# Designing a minibinder against a cyanobacterial thermonuclease family protein: a mutation-by-mutation walkthrough

The target is a thermonuclease family protein from Cyanobacteriota, and the binder is a 77-residue minibinder.

Target sequence: MSGLILGCILLLGGCQTATVPPGKPVVVSRVTSGQTLEVLPANGQSALAERVRLLGIEAPNWQQTPWSHDAKAALEALVGSEKRVVLEPDLQPPLELEDGLSLQLAYVWQNGVLLNERLVEAGLALAVSRSPNIKYEQRLLRAQEKARLMGVGIWNPSNPMRQTPEEFRQQSRA
Starting design (the first baseline): SKEEAKEEILSVIEKLVEESGLSESEKKEMLEMARKLANGLFTLGPRVGENNKEFRKRVIDFLKDELEEFKAEVEAR

Predicted structure:
Amino acid sequence: MSGLILGCILLLGGCQTATVPPGKPVVVSRVTSGQTLEVLPANGQSALAERVRLLGIEAPNWQQTPWSHDAKAALEALVGSEKRVVLEPDLQPPLELEDGLSLQLAYVWQNGVLLNERLVEAGLALAVSRSPNIKYEQRLLRAQEKARLMGVGIWNPSNPMRQTPEEFRQQSRA
Amino acid sequence: SKEEAKEEILSVIEKLVEESGLSESEKKEMLEMARKLANGLFTLGPRVGENNKEFRKRVIDFLKDELEEFKAEVEAR
């Protein structure tokens, strides 16, 4: 027993990992909007649900129908029945909400696919740049250009979303 | 002309699609997307400060990147 353990330890240079996994594996318990998820730890430990906000995008305001509903449904479809995703943080740490839950800010990956990008590419969210969280800024901007050129979702010339979510909120306060 | 430049670019993309290993139906899908994207890019034209050579290079690079992403998506199907 001791010889096998020492043998593995003596391979120290060869057994060292050069990288940490890119993010935190989780299970999606609920999609709450086109830019928010509720998740549980993938390791099976019983824990409080955590909220995730998708970085680098802005989904339609909940009152901007039908685009808001389409965005939520698309994120549900992307997550699919597997429900397992990987959360990659950027520079901003999780925020603590008033109800004691944390809000994680993340790029969300499934099977090598960046879900933040897929939503933008489908015209279901805007690409937004908010320092310091700009890791995939150029990738998301390119996805938005594609969505605009293809005339999909928010960019559909037959039924475009004419106000950004921020513009919609500002006008609603008048 | 803008139409001649666009068709020249699409001809380059068509050659790359032919060499890609995609099925015939996948090649058709990719080429339809490429034409739609090229049409949109040429309608918008060059950005502020971008000359025609830089613009055409940007269109070619955009479409090449789309081909590579399409190939990856198809392989994952």

Every structure and binding effect below was computed, not measured, and would need experiments to confirm it.

## Helix 2 and helix 3 against Leu149

The first variant carried Leu44Ile and Glu69Asp, and computed binding stayed about level, so the baseline was kept. Binder residue 44, on helix 2, made only slight contact with target Leu149 before and after. On helix 3, Asp69 kept the salt bridge to target Arg142 and no longer sat close to target Glu117 and Glu121. Aspartate has the same charge as glutamate, which probably explains why so little changed.

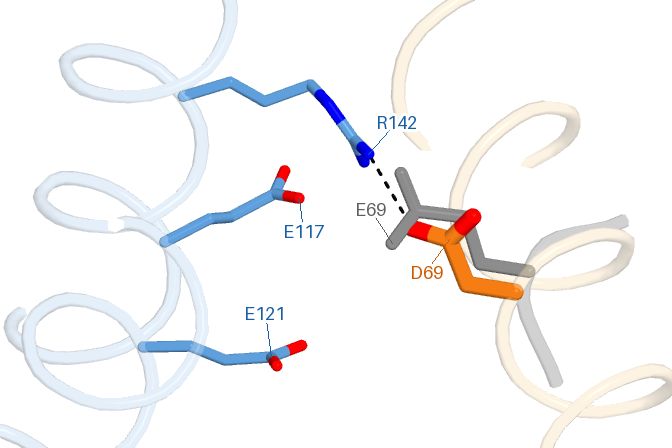
Close-up of Glu69Asp, with the old side chain in gray, the new one in orange and target residues Glu117, Glu121 and Arg142 in blue. Only one of the repeated predictions is pictured each time, with dashes for its possible hydrogen bonds; the text counts only contacts that most of the models share.

Next came Phe62Leu alone, on helix 3. Computed binding went down, and the baseline stayed. Phe62 had lain against target Glu145, Lys146 and Leu149; with leucine, the model no longer placed the binder reliably, so no new contacts can be read. Leucine is smaller and not aromatic, so it probably covered this patch less well.

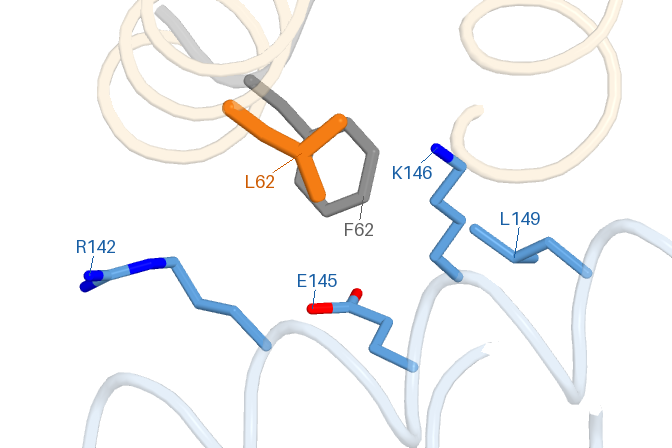
Close-up of Phe62Leu near target residues Arg142, Glu145, Lys146 and Leu149.

The third variant paired Leu41Tyr on helix 2 with Glu73Tyr on helix 3. Computed binding fell, leaving the baseline unchanged. Leu41 had rested on target Leu149, while Glu73 had only grazed target Arg118. The variant's placement was uncertain, and the two mutations can't be separated. One possible factor is tyrosine's polar hydroxyl, a poorer match for Leu149 than a purely hydrocarbon side chain.

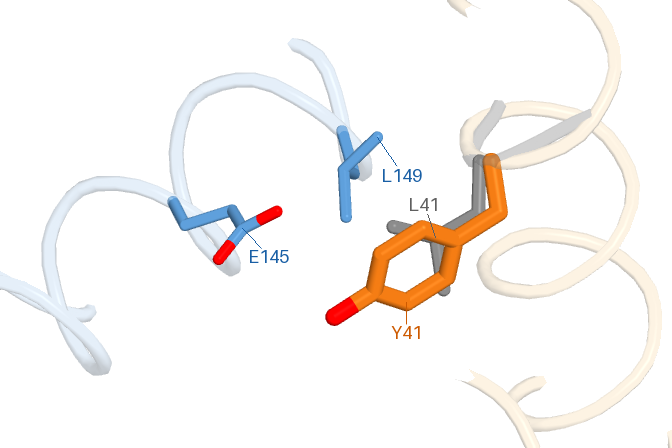
Close-up of Leu41Tyr, laid onto the earlier design's pose, with target residues Glu145 and Leu149.

## The Met150 side and the Arg142–Lys146 pair

Lys36Ile and Glu66Tyr were then tried together, and computed binding went down; the baseline held. Lys36, on helix 2, had packed against target Met150. Glu66, on helix 3, had formed salt bridges with target Arg142 and Lys146, despite lying near the like-charged Glu121. No dependable pose came back. Tyrosine has no negative charge to offer those two basic residues, which may be part of the reason.

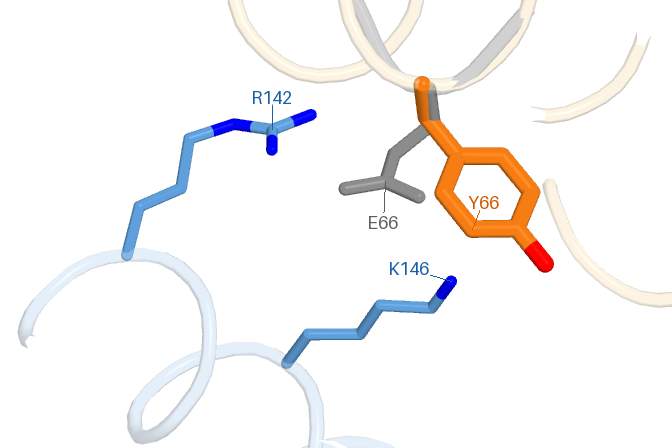
Close-up of Glu66Tyr, laid onto the earlier design's pose, with target residues Arg142 and Lys146.

Leu37Tyr and Leu44Ala, both on helix 2, also sent computed binding down, so neither was carried forward. Leu37 had packed on target Lys146, Leu149 and Met150, a much broader contact than Leu44's light touch on Leu149. With the variant's pose in doubt, its new contacts are unknown. The larger, more polar tyrosine may have fitted poorly where leucine had been, though Leu44Ala could have contributed.

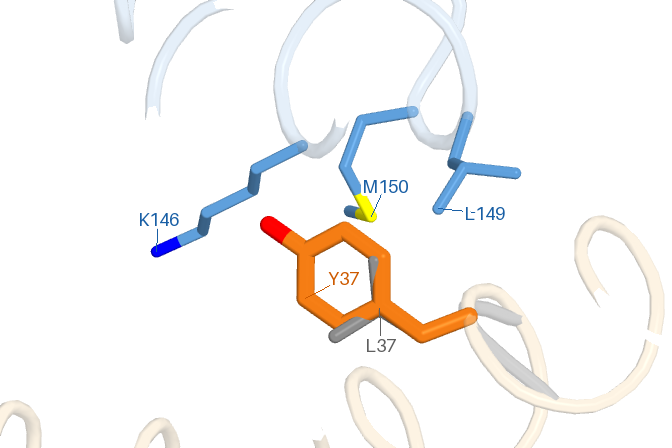
Close-up of Leu37Tyr, laid onto the earlier design's pose, with target residues Lys146, Leu149 and Met150.

Leu37Phe was combined with Phe62Leu in the following variant. Again computed binding dropped and the baseline remained. Both original side chains had touched target Lys146 and Leu149, and the model lost confidence in how the changed binder sat. Phe62Leu had already lowered the prediction by itself, so this result says little about phenylalanine at 37.

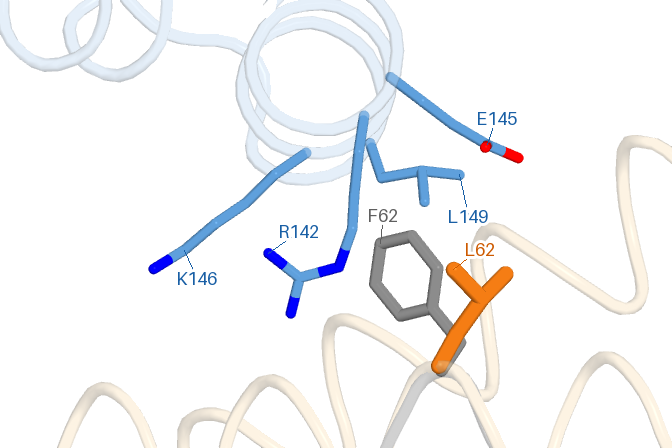
Close-up of Phe62Leu, laid onto the earlier design's pose, with target residues Arg142, Glu145, Lys146 and Leu149.

## Position 62 and its neighbors

Phe62Tyr was tested alone. Computed binding went up, and Tyr62 entered the baseline. The contacts don't explain the gain: Tyr62 packed only on target Leu149, whereas Phe62 had also reached Glu145 and Lys146. Elsewhere, binder Glu69 was no longer close to the like-charged target Glu117, but whether that mattered is unclear.

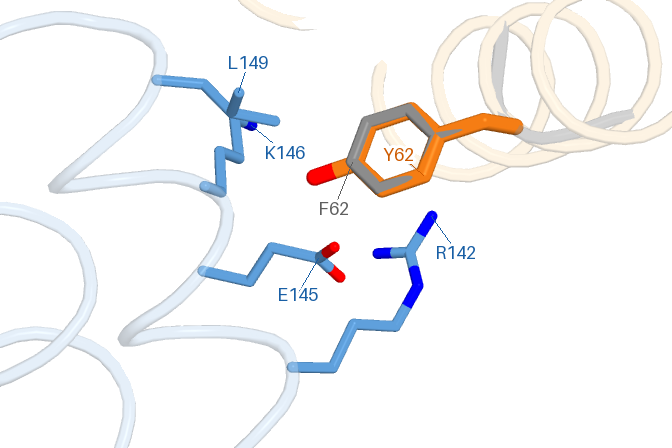
Close-up of Phe62Tyr, with the old binder laid onto the new pose and target residues Arg142, Glu145, Lys146 and Leu149.

The next variant brought Leu41Phe, Tyr62Phe and Asp65Glu. Computed binding rose again, and all three became part of the baseline. Phe41 still packed on target Leu149. Phe62 now packed on Arg142, Glu145, Lys146 and Leu149, and its backbone hydrogen-bonded to Arg142. On helix 3, Asp65 had only brushed Arg142, while Glu65 packed on it and formed a salt bridge. Glutamate's longer side chain may have helped it reach, but the three mutations share the credit. Met33's packing on Met150 was lost.

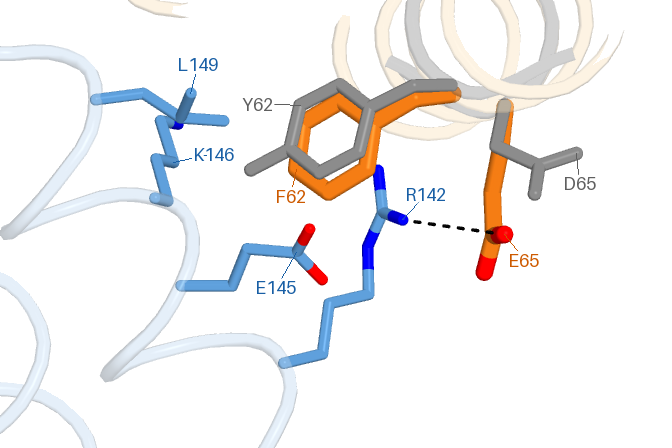
Close-up of Tyr62Phe and Asp65Glu, with the old binder laid onto the new pose and target residues Arg142, Glu145, Lys146 and Leu149.

Leu37Ile, Phe41Tyr and Phe62Tyr came as a trio, and computed binding went down sharply. The baseline kept Leu37, which packed on target Leu149 and Met150, along with Phe41 and Phe62. No trustworthy pose was left to compare. Tyr62 had done well alone in the starting design, so this drop can't be pinned on it; the combination or the changed surroundings could be responsible.

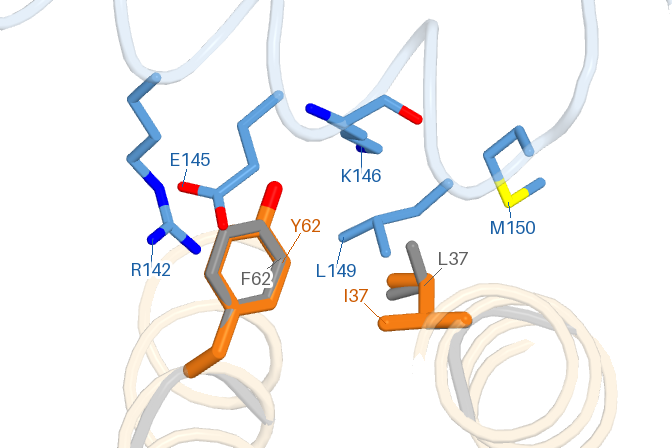
Close-up of Phe62Tyr and Leu37Ile, laid onto the earlier design's pose, with target residues Arg142, Glu145, Lys146, Leu149 and Met150.

Met33Trp, Phe62Lys and Glu66Arg followed, with another large fall in computed binding and no change to the baseline. Met33 had touched target Lys146 and Met150 only lightly, but Phe62 and Glu66 both faced Arg142 and Lys146. Lysine and arginine put positive charge beside those positive residues, a likely source of repulsion. The pose was again unreliable.

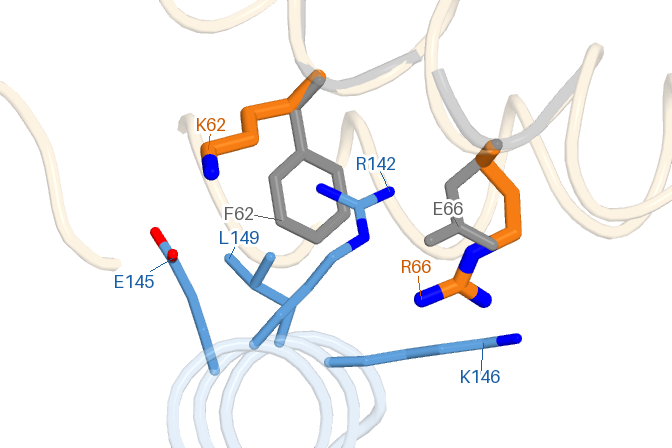
Close-up of Phe62Lys and Glu66Arg, laid onto the earlier design's pose, with target residues Arg142, Glu145, Lys146 and Leu149.

## The charged contacts at Glu145 and Arg142

Arg58Gln and Ala76Ser, both on helix 3, took computed binding far down, and the baseline stood. Arg58 had held a salt bridge with target Glu145; Ala76 had no lasting contact with the target. Glutamine is uncharged and can't replace that salt bridge, a plausible reason for the fall, although the uncertain pose hides the details.

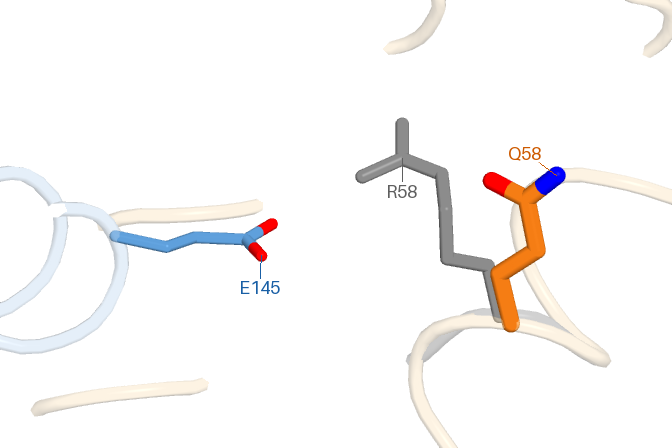
Close-up of Arg58Gln, laid onto the earlier design's pose, with target residue Glu145.

Arg47Leu, in a binder loop, was joined by Glu65Leu on helix 3. Computed binding dropped steeply, and neither mutation was kept. Arg47's salt bridge with target Glu145 disappeared, and Leu47 held no stable contact. Leu65 still packed on Arg142 but without the salt bridge Glu65 had made. Losing two charge pairs at once probably hurt, though their separate shares are unknown.

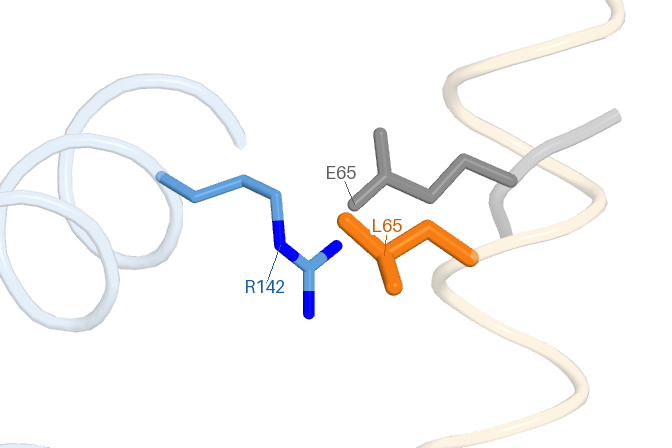
Close-up of Glu65Leu with target residue Arg142.

Val59Ile and Glu69Leu, both on helix 3, came next. Computed binding went up by a large margin, and both joined the baseline. Residue 59 had no steady target contact before or after. Glu69 gave up its salt bridge with target Arg142, and Leu69 only skimmed that residue. The listed contacts therefore don't account for the gain; the whole pose shifted, and the two mutations weren't tested apart.

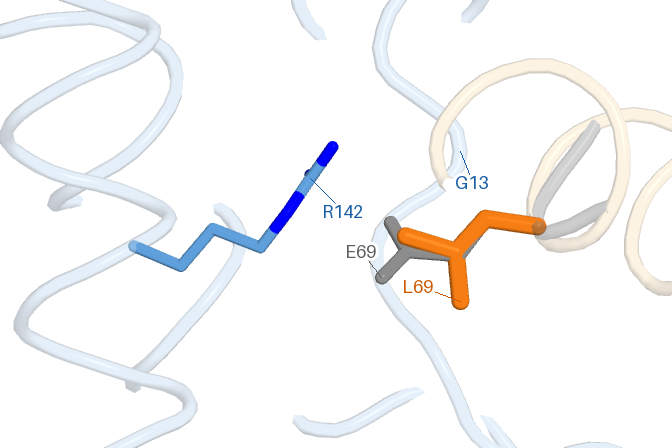
Close-up of Glu69Leu, with the old binder laid onto the new pose and target residues Gly13 and Arg142.

## From the Leu149 patch to the Gly13 loop

Phe62Tyr returned, this time with Phe70Arg, and computed binding plunged. The baseline retained Phe62, with its broad packing and backbone hydrogen bond to target Arg142, and Phe70, which had no steady target contact. The new pose was doubtful, and nothing in the contacts shows which mutation did the damage.

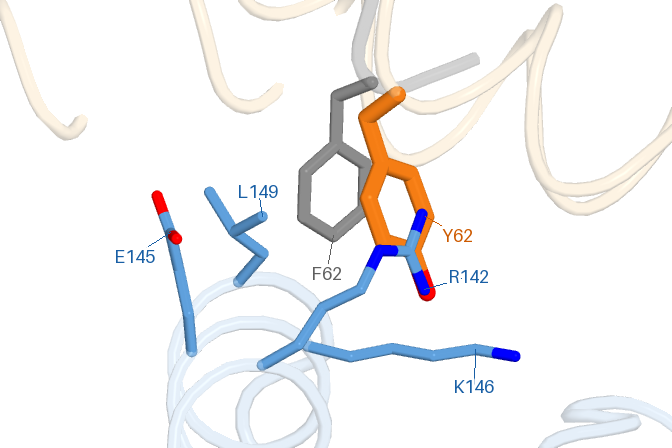
Close-up of Phe62Tyr, laid onto the earlier design's pose, with target residues Arg142, Glu145, Lys146 and Leu149.

With Met33Phe and Glu73Tyr, computed binding went down and the baseline was unchanged. Phe33 gained packing on target Met150, where Met33 had only lightly touched Lys146. At the other end, Glu73 had packed on target Gly13, and Tyr73 kept no steady contact. That loss may have outweighed the gain at 33.

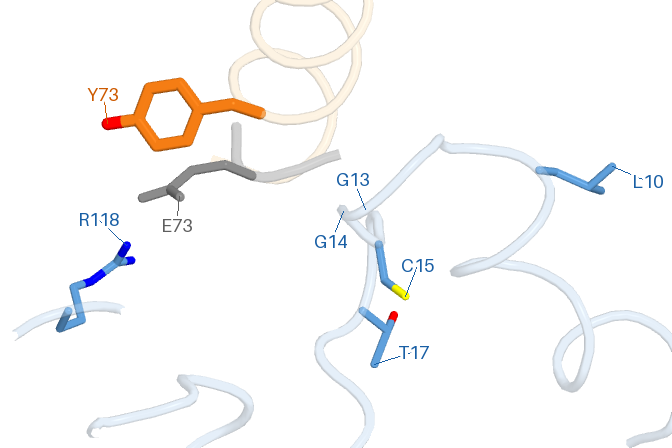
Close-up of Glu73Tyr with target residues Leu10, Gly13, Gly14, Cys15, Thr17 and Arg118.

Phe41Val, a lone mutation, lowered computed binding too, so Phe41 remained. Val41 lost the packing on target Leu149, probably because valine is much smaller. The pose shifted and new contacts appeared: Leu37 packed on Lys146, Gly40's backbone hydrogen-bonded to Leu149's backbone, and Thr43's side chain hydrogen-bonded to Arg148's backbone. They didn't rescue the prediction.

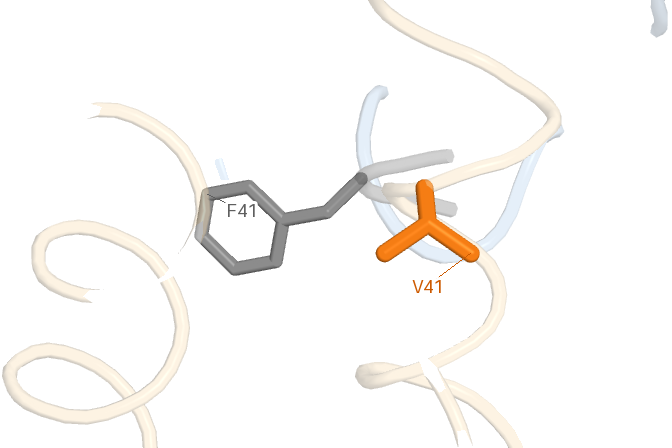
Close-up of Phe41Val, with the old binder laid onto the new pose and no target residue close enough to be drawn.

Met33Trp, Lys36Leu and Glu73Gln were tried together. Computed binding went down, and the baseline stayed put, even though contacts increased. Trp33 packed on target Ile9, Leu12 and Met150; Leu36 kept its packing on Met150; Gln73 swapped Gly13 for Leu12 and hydrogen-bonded to the backbone of Leu11 and Leu12. Leu44 and Leu69 also gained packing, on Leu149 and Arg142. The contacts offer no explanation for the drop.

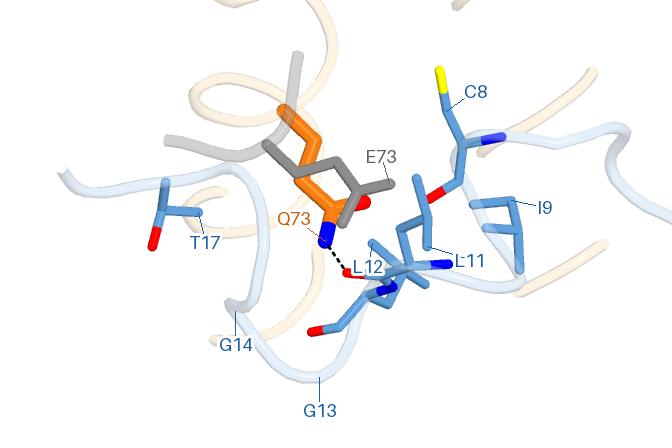
Close-up of Glu73Gln with target residues Cys8, Ile9, Leu11, Leu12, Gly13, Gly14 and Thr17.

Glu29Trp on helix 2 and Glu66Leu on helix 3 made the last variant, and computed binding fell heavily. The baseline was kept. Glu29 had barely met target Leu11, but Glu66 had salt bridges with Arg142 and Lys146 that uncharged leucine can't make, a likely contributor. The pose was too uncertain to show more.

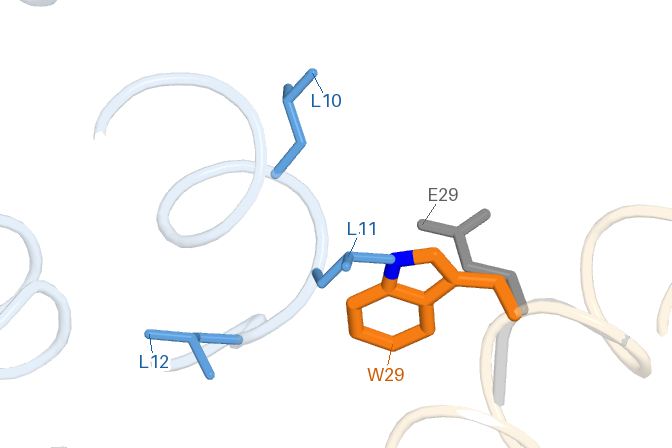
Close-up of Glu29Trp, laid onto the earlier design's pose, with target residues Leu10, Leu11 and Leu12.

## The final interface and what this target wants

The best design overall was the baseline set by Val59Ile and Glu69Leu. It differs from the start by those two mutations plus Leu41Phe and Asp65Glu, and its computed binding is far higher.

Final design: SKEEAKEEILSVIEKLVEESGLSESEKKEMLEMARKLANGFFTLGPRVGENNKEFRKRIIDFLKEELELFKAEVEAR

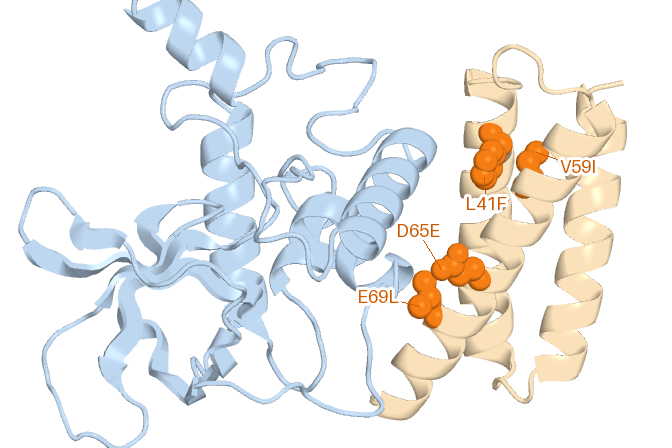
The whole final complex, with the target in pale blue, the binder in pale orange and the side chains that differ from the start as orange spheres.

The predictions favor a nonpolar strip on helix 2 facing target Leu149 and Met150. Leu37 is best left alone, since every variant that changed it did worse, always alongside other mutations. Position 41 seems to want a large nonpolar side chain: valine alone lowered the prediction, and both variants with tyrosine fell. Position 62 favors an aromatic, with phenylalanine in the final design; tyrosine helped once alone, but two later combinations containing it fell sharply.

Around that strip, charge should complement the target. Glu65 and Glu66 suit Arg142 and Lys146, while Arg47 and Arg58 suit Glu145. Variants that removed these charges did worse, though always in combinations. Position 69 is an exception: leucine arrived with a large predicted gain, shared with Val59Ile.

Near Gly13, Glu73 is the safer choice, as all three variants replacing it fell, again with partners. The main things to avoid are positive charge facing Arg142 and Lys146, small side chains at 41, and the assumption that more contacts mean better predicted binding.